Biochemist: The target is BolA-like protein 1 from Rhabditida: MNTSKEGSVARAIHEKLHSFFSPIHLEVVCESYMHNVPKGSEKHFRVQIVSEKFEGCSVIQRHRLVNSCLADELSGHVHALRIDAIPPSKWMGQKTPESPHCRGGGGL

The starting binder is a nanobody: EVQLVESGGGLVQAGESLRLSCAASGSLSDDNVMGWYRQPPGKQREGVAAIDGDDIIIYAESVKGRFAISKANAKNTVYLQMNSLRPEDTAVYYCKVYDKNKSYWGQGTQVTVSS

In silico complex, binder last:
């Protein structure tokens, strides 16, 4: 039953970010398996979040806003959080319009 | 060490307005984030609005256009103007300051909107 690396912490992170930033793209990935932590731990996360609310914000401002939003869920439980907070105007490189993973030019 | 004092909550009728304020004591960096969160009855705490040191503002979609956050930098005070209140805005509202990788929370103030 519990074979996923995504548990209640990952879901809480996803729900909070979705609710506050209304992102057009949100990826929350538990990376604990890449570190020397107990199996099933939710200590290390990578987040890519694309939101119009980041337009006009510097990289530091975008990170600060995301960290502020998640500070309570992450205090004492999450050991590391990698954040890639991107305004839609700057996301085209990760989306790669010519990328093979974008079937027929942009994921359909 | 930062301490927060909230005020301005209360009981109002739907369609009315309230203004919350939160005064932060102590020193804040220029890079702080101040904001408001709320916890509706039986639900988890959710973000309402935030403002950073460069006056970049974010609102939750449910309050955008009805609520306005502002900050008096000289006073380390953040405000939340809540217009066109609805029964679903009923919650305990918390002031939050994020500064130097630490979060500070107010005690919360009850806002109740009756229909």
């Amino acid at each position: 039953m519990n074979t996923s690396k995504e548990g209640s912490v990952a879901r809480a992170i996803h729900e909070k970010l979705h609710s506050f930033f209304s992102p057009i793209h949100l990826e929350v990935v538990c990376e604990s398996y890449m570190h020397n932590v107990p199996k099933g731990s939710e200590k290390h996360f990578r987040v890519q979040i694309v939101s119009e609310k980041f337009e006009g914000c510097s990289v530091i401002q975008r990170h600060r806003l995301v960290n502020s939003c998640l500070a309570d869920e992450l205090s004492g439980h999450v050991h590391a959080l990698r954040i890639d907070a991107i305004p839609p105007s700057k996301w085209m490189g990760q989306k790669t319009p010519e990328s093979p993973h974008c079937r027929g030019g942009g994921g359909l | 060490e930062v301490q927060l004092v909230e005020s301005g909550g209360g009981l109002v009728q739907a369609g009315e307005s309230l203004r919350l304020s939160c005064a932060a004591s102590g020193s804040l960096s220029d890079d702080n984030v101040m904001g408001w969160y709320r916890q509706p009855p039986g639900k988890q705490r959710e973000g309402v609005a935030a403002i950073d040191g460069d006056d970049i503002i974010i609102y939750a979609e449910s309050v955008k256009g009805r609520f306005a956050i502002s900050k008096a930098n000289a006073k380390n005070t953040v405000y939340l103007q809540m217009n066109s209140l609805r029964p679903e805005d009923t919650a305990v509202y918390y002031c939050k300051v994020y500064d130097k990788n630490k979060s500070y929370w107010g005690q919360g103030t009850q806002v109740t909107v009756s229909s």

Where do they meet?

Structural biologist: Mostly along target helices, where hydrophobic F20 and L65 lie among K53, Q61, R64, S68 and D72. Numbering is sequential along each chain, with no antibody scheme. Every structure, gain and loss here is computed, not measured.

Biochemist: In the binder's CDR3, K96 hydrogen-bonds to the target's S68 backbone, and Y98 rests against target N67, S68 and A71. Is binding better with K to R at position 96 and Y to L at 98?

Structural biologist: No, it is predicted to be worse. No reliable pose emerges, so contacts can't explain why.

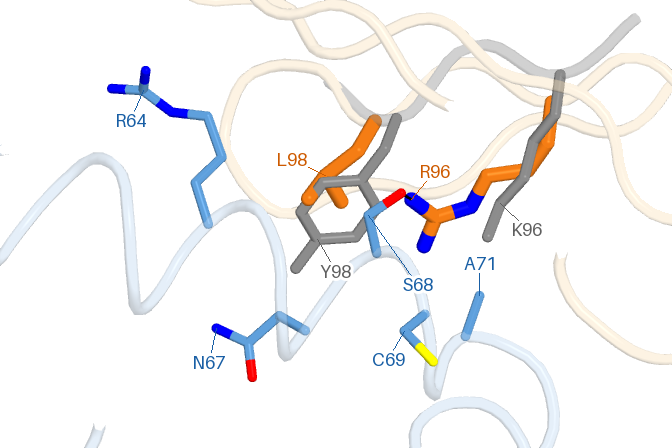
K to R at 96 and Y to L at 98 near target R64, S68 and A71, with old side chains gray, new ones orange and target residues blue. Throughout, dashed lines are the polar contacts of just the one model drawn; the text follows the consensus of the predictions, so the two can differ.

Biochemist: I can only afford improvements. Binder Y59, in CDR2, makes a backbone hydrogen bond to target K53. Does Y to I at position 59, with Y to E at 98, qualify?

Structural biologist: It doesn't; predicted binding goes down. The placement is uncertain, and either swap could be responsible.

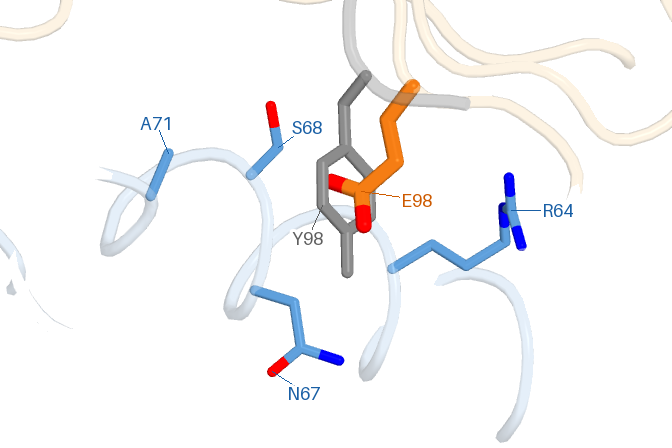
Y to E at 98, beside target R64, N67, S68 and A71.

Biochemist: In CDR2, D54 hydrogen-bonds to target Q61, while I58 contacts target F20, F21, K53 and L65. Is D to Q at position 54, with I to T at 58, beneficial?

Structural biologist: No, it is modelled as detrimental, without a dependable pose. Small, polar threonine may cover that hydrophobic patch poorly, though its effect isn't isolated.

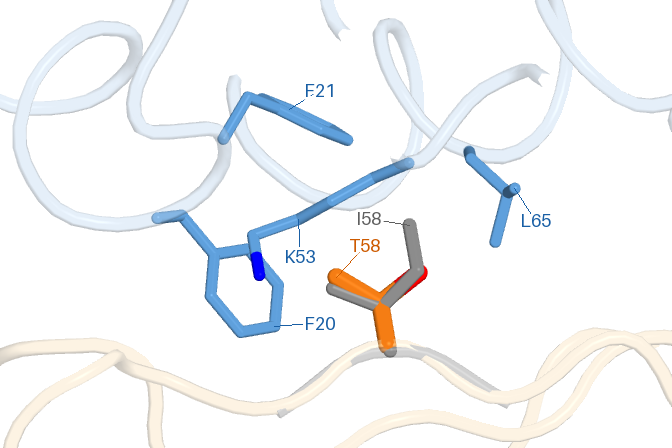
I to T at 58, laid onto the parent's pose, with target F20, F21, K53 and L65.

Biochemist: CDR2's A50 also touches target F20. What would you expect from A to Y at position 50 with I to A at 58?

Structural biologist: Weaker predicted binding, with no convincing placement. Tyrosine might crowd the patch, or alanine leave it uncovered.

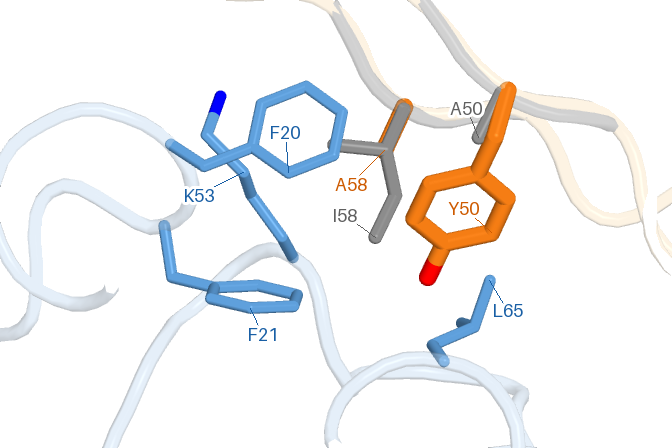
A to Y at 50 and I to A at 58, laid onto the parent's pose near target F20 and L65.

Biochemist: Back to binder Y98, against target N67, S68 and A71. Is binding better with Y to L at position 98 alone?

Structural biologist: No, it is computed to be worse, and the pose is unresolved. The flat ring may supply packing that leucine cannot.

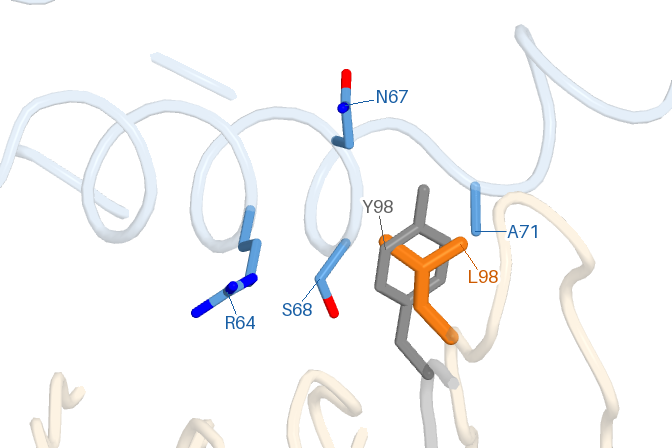
Y to L at 98, with target R64, N67, S68 and A71.

Biochemist: CDR2's I56 grazes target G56, C57, Q61 and L65; CDR3's S103 grazes target A71 and D72. Does I to Q at position 56, with S to D at 103, merit my budget?

Structural biologist: It doesn't; expected binding falls, with no trustworthy structure to explain it. The starting design remains the parent.

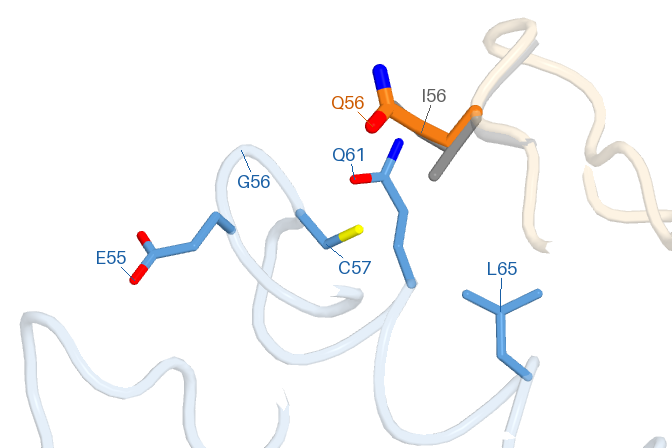
I to Q at 56, overlaid on the parent's pose near target C57, Q61 and L65.

Biochemist: Take that loosely touching binder I56, and K96 with its bond to target S68. Is I to T at position 56, with K to H at 96, beneficial?

Structural biologist: Yes, the predicted benefit is large, and this becomes the parent. T56 hydrogen-bonds to target Q61, and H96 lies against target S68 and A71. The binder's framework Y37 gains hydrogen bonds to the target's S68 and C69 backbone, while Y98 leaves target A71. Compact histidine may let the helix settle closer, but neither swap can take sole credit.

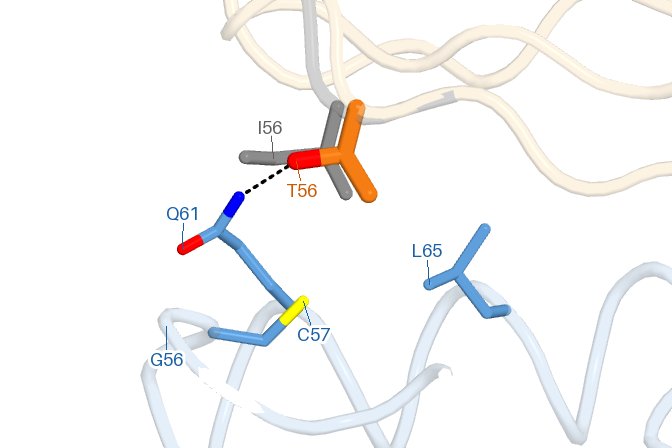
I to T at 56, with target G56, C57, Q61 and L65.

Biochemist: Binder I58 still covers the target's F20 patch, and S103 skims target A71. What should I to Y at position 58 and S to Y at 103 do?

Structural biologist: Weaken predicted binding greatly. The pose changes, with Y58 against target K90 and Y103 hydrogen-bonding to target E55. Perhaps the original fit cannot accommodate the added bulk.

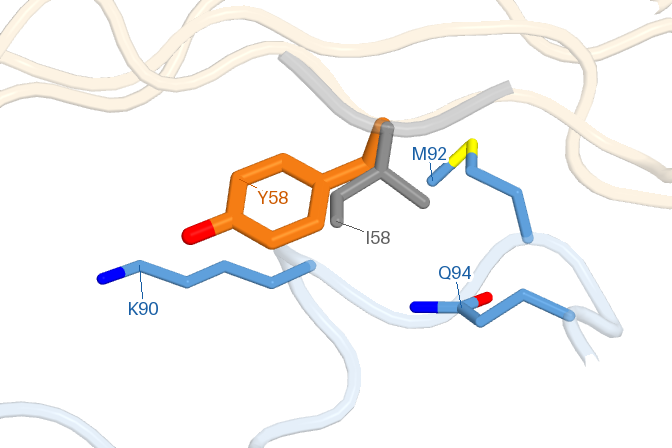
I to Y at 58, with the parent laid onto the new pose near target K90, M92 and Q94.

Biochemist: From those same contacts, is binding better with I to L at position 58 and S to T at 103?

Structural biologist: No, far worse in the prediction. L58 keeps target F21 and K53 but loses F20 and L65. T103 meets target A71, while binder Y37 loses target C69. Isoleucine's branching may matter, although two residues change here.

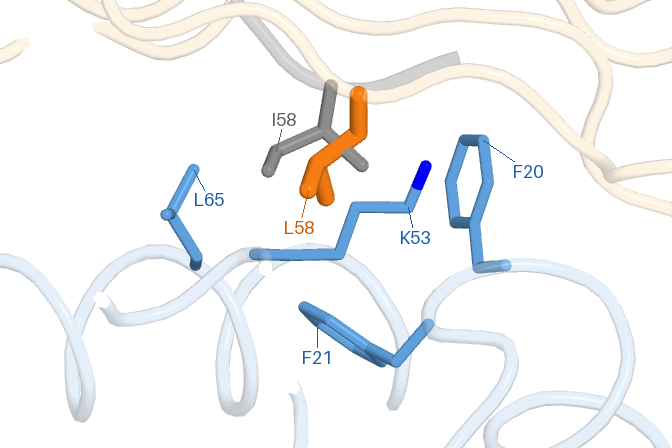
I to L at 58, with target F20, F21, K53 and L65.

Biochemist: CDR1's V33 sits against target R64 and S68. Does V to T at position 33 qualify for funding?

Structural biologist: It doesn't; computed binding drops sharply, leaving no reliable pose. Threonine is about valine's size, so burying its hydroxyl is a plausible cost.

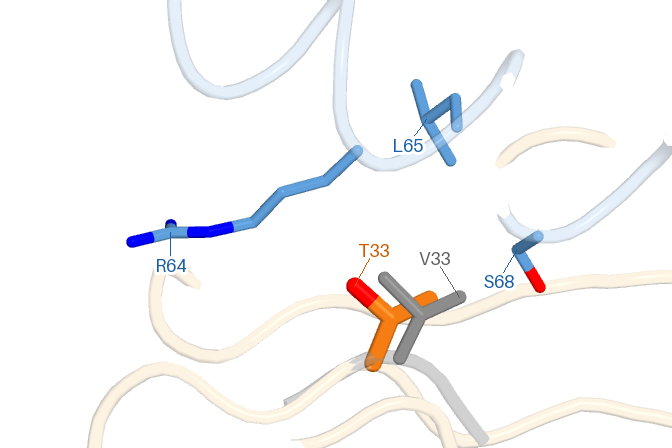
V to T at 33, with target R64, L65 and S68.

Biochemist: Binder Y98 now lies against target R64, N67 and S68. Can Y to N at position 98 be considered beneficial?

Structural biologist: No, it is predicted to be very detrimental. The placement is unclear; asparagine probably offers too little surface to replace the ring.

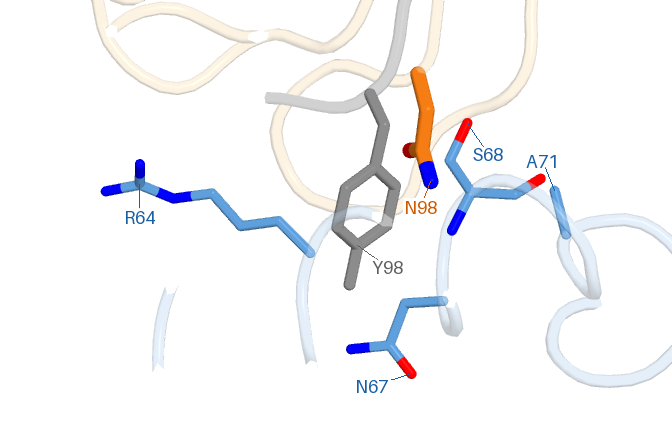
Y to N at 98, with target R64, N67, S68 and A71.

Biochemist: And what would Y to Q at position 98 do, replacing that same ring?

Structural biologist: Greatly weaken modelled binding, again without a settled pose. A longer amide apparently makes no substitute either.

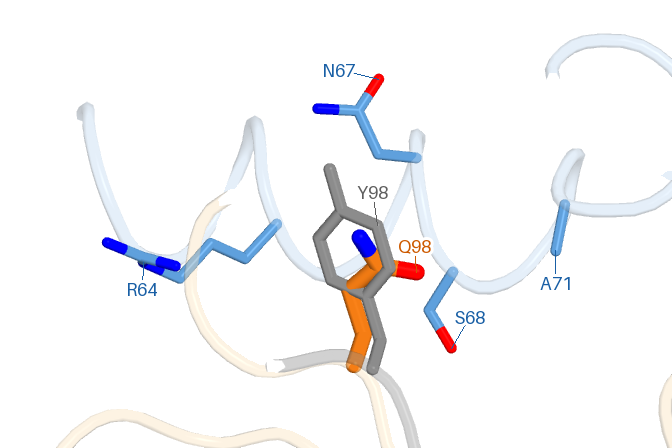
Y to Q at 98, with target R64, N67, S68 and A71.

Biochemist: Binder T56 hydrogen-bonds to target Q61. Is binding better with T to L at position 56?

Structural biologist: Yes, it is predicted to be better, and this mutant becomes the parent. L56 gives up that bond and nestles against C57 in a target loop. Leucine's shape may reach a nonpolar contact that the original isoleucine only brushes.

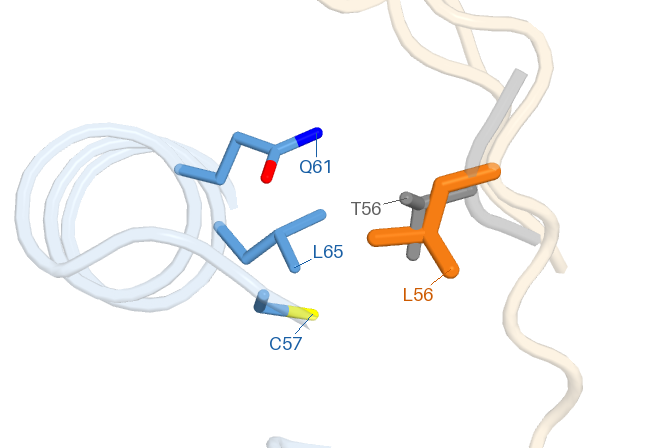
T to L at 56, with target C57, Q61 and L65.

Biochemist: In CDR2, A50 now only skims target F20, and D52 hydrogen-bonds to target Q61. Is A to N at position 50, with D to L at 52, worth paying for?

Structural biologist: It is; predicted binding rises, and both swaps join the parent. N50 contacts target F20 and L65, and L52 contacts target Q61 and L65. Fuller coverage of the hydrophobic patch seems to outweigh several lost hydrogen bonds, including binder D54's to target Q61. The swaps' separate contributions are unknown.

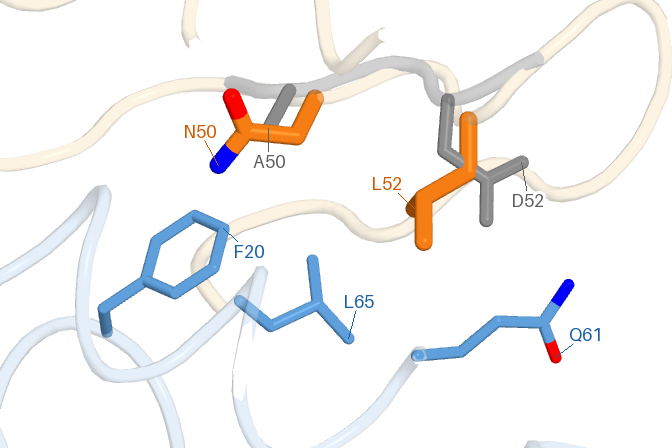
A to N at 50 and D to L at 52, with target F20, Q61 and L65.

Biochemist: Binder L52 touches target Q61 and L65, and Y98 touches target R64 and N67. Is L to Q at position 52, with Y to F at 98, beneficial?

Structural biologist: No, it is computed to be detrimental. F98 preserves the ring's contacts. Q52 hydrogen-bonds to target R64 and the Q61 backbone, but both it and binder N50 lose target L65. That uncovering may be the cost, though tyrosine's missing hydroxyl could also matter.

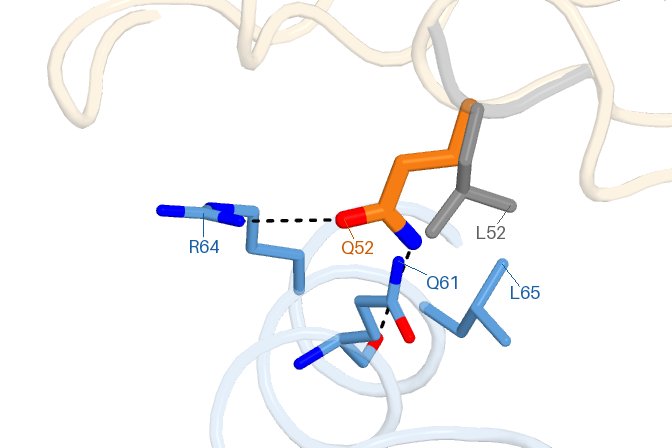
L to Q at 52, with target Q61, R64 and L65.

Biochemist: CDR1's D31 forms a salt bridge with target R64. What do you expect from D to S at position 31, plus S to D at 103, where serine skims target A71?

Structural biologist: Weaker predicted binding. S31 scarcely reaches target R64, while D103 rests on target A71. The lost salt bridge is a likely cause, but binder Q44 and N50 lose contacts too.

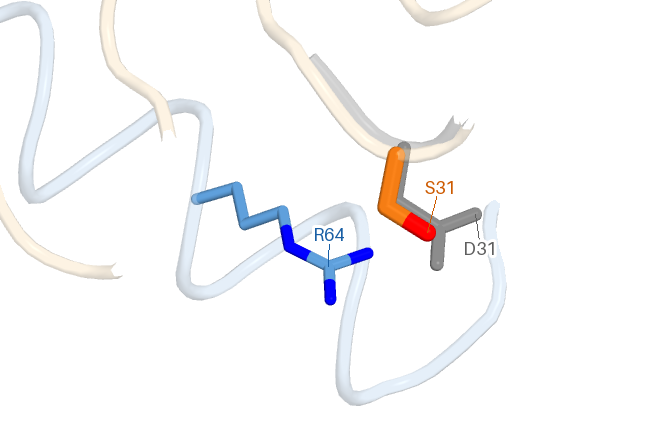
D to S at 31, with target R64.

Biochemist: Which mutant comes out best overall?

Structural biologist: The one carrying N50, L52, L56 and H96, predicted to bind far better than the start: EVQLVESGGGLVQAGESLRLSCAASGSLSDDNVMGWYRQPPGKQREGVANILGDDLIIYAESVKGRFAISKANAKNTVYLQMNSLRPEDTAVYYCHVYDKNKSYWGQGTQVTVSS

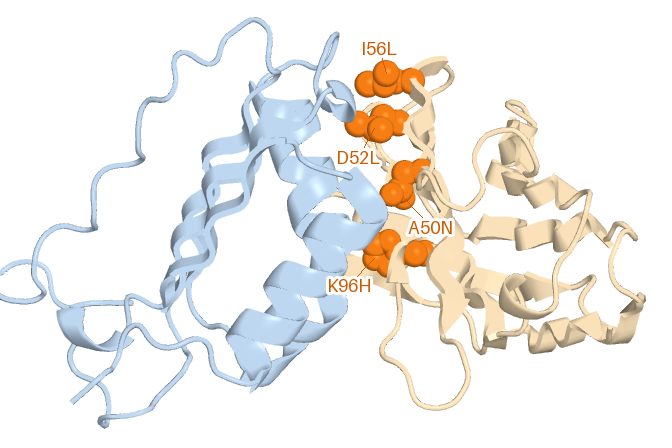
The final complex, target pale blue and binder pale orange, with side chains that differ from the start as orange spheres.

Biochemist: What does this target want from a binder?

Structural biologist: The predictions favor close CDR2 packing: isoleucine at 58, with asparagine at 50 and leucine at 52, over the target's F20 and L65 patch, plus leucine at 56 against target C57. Along the target helix from R64 to C69, they favor nonpolar valine at 33, histidine at 96, tyrosine's ring at 98 and hydrogen bonds from framework Y37. The best model also has salt bridges from binder D31, R45 and E61 to target R64, D72 and K53, respectively.

They disfavor threonine at 33 and nonaromatic replacements at 98. Paired swaps also argue, less directly, against reshaping 58, removing the charge at 31, or trading packing on target L65 for extra hydrogen bonds.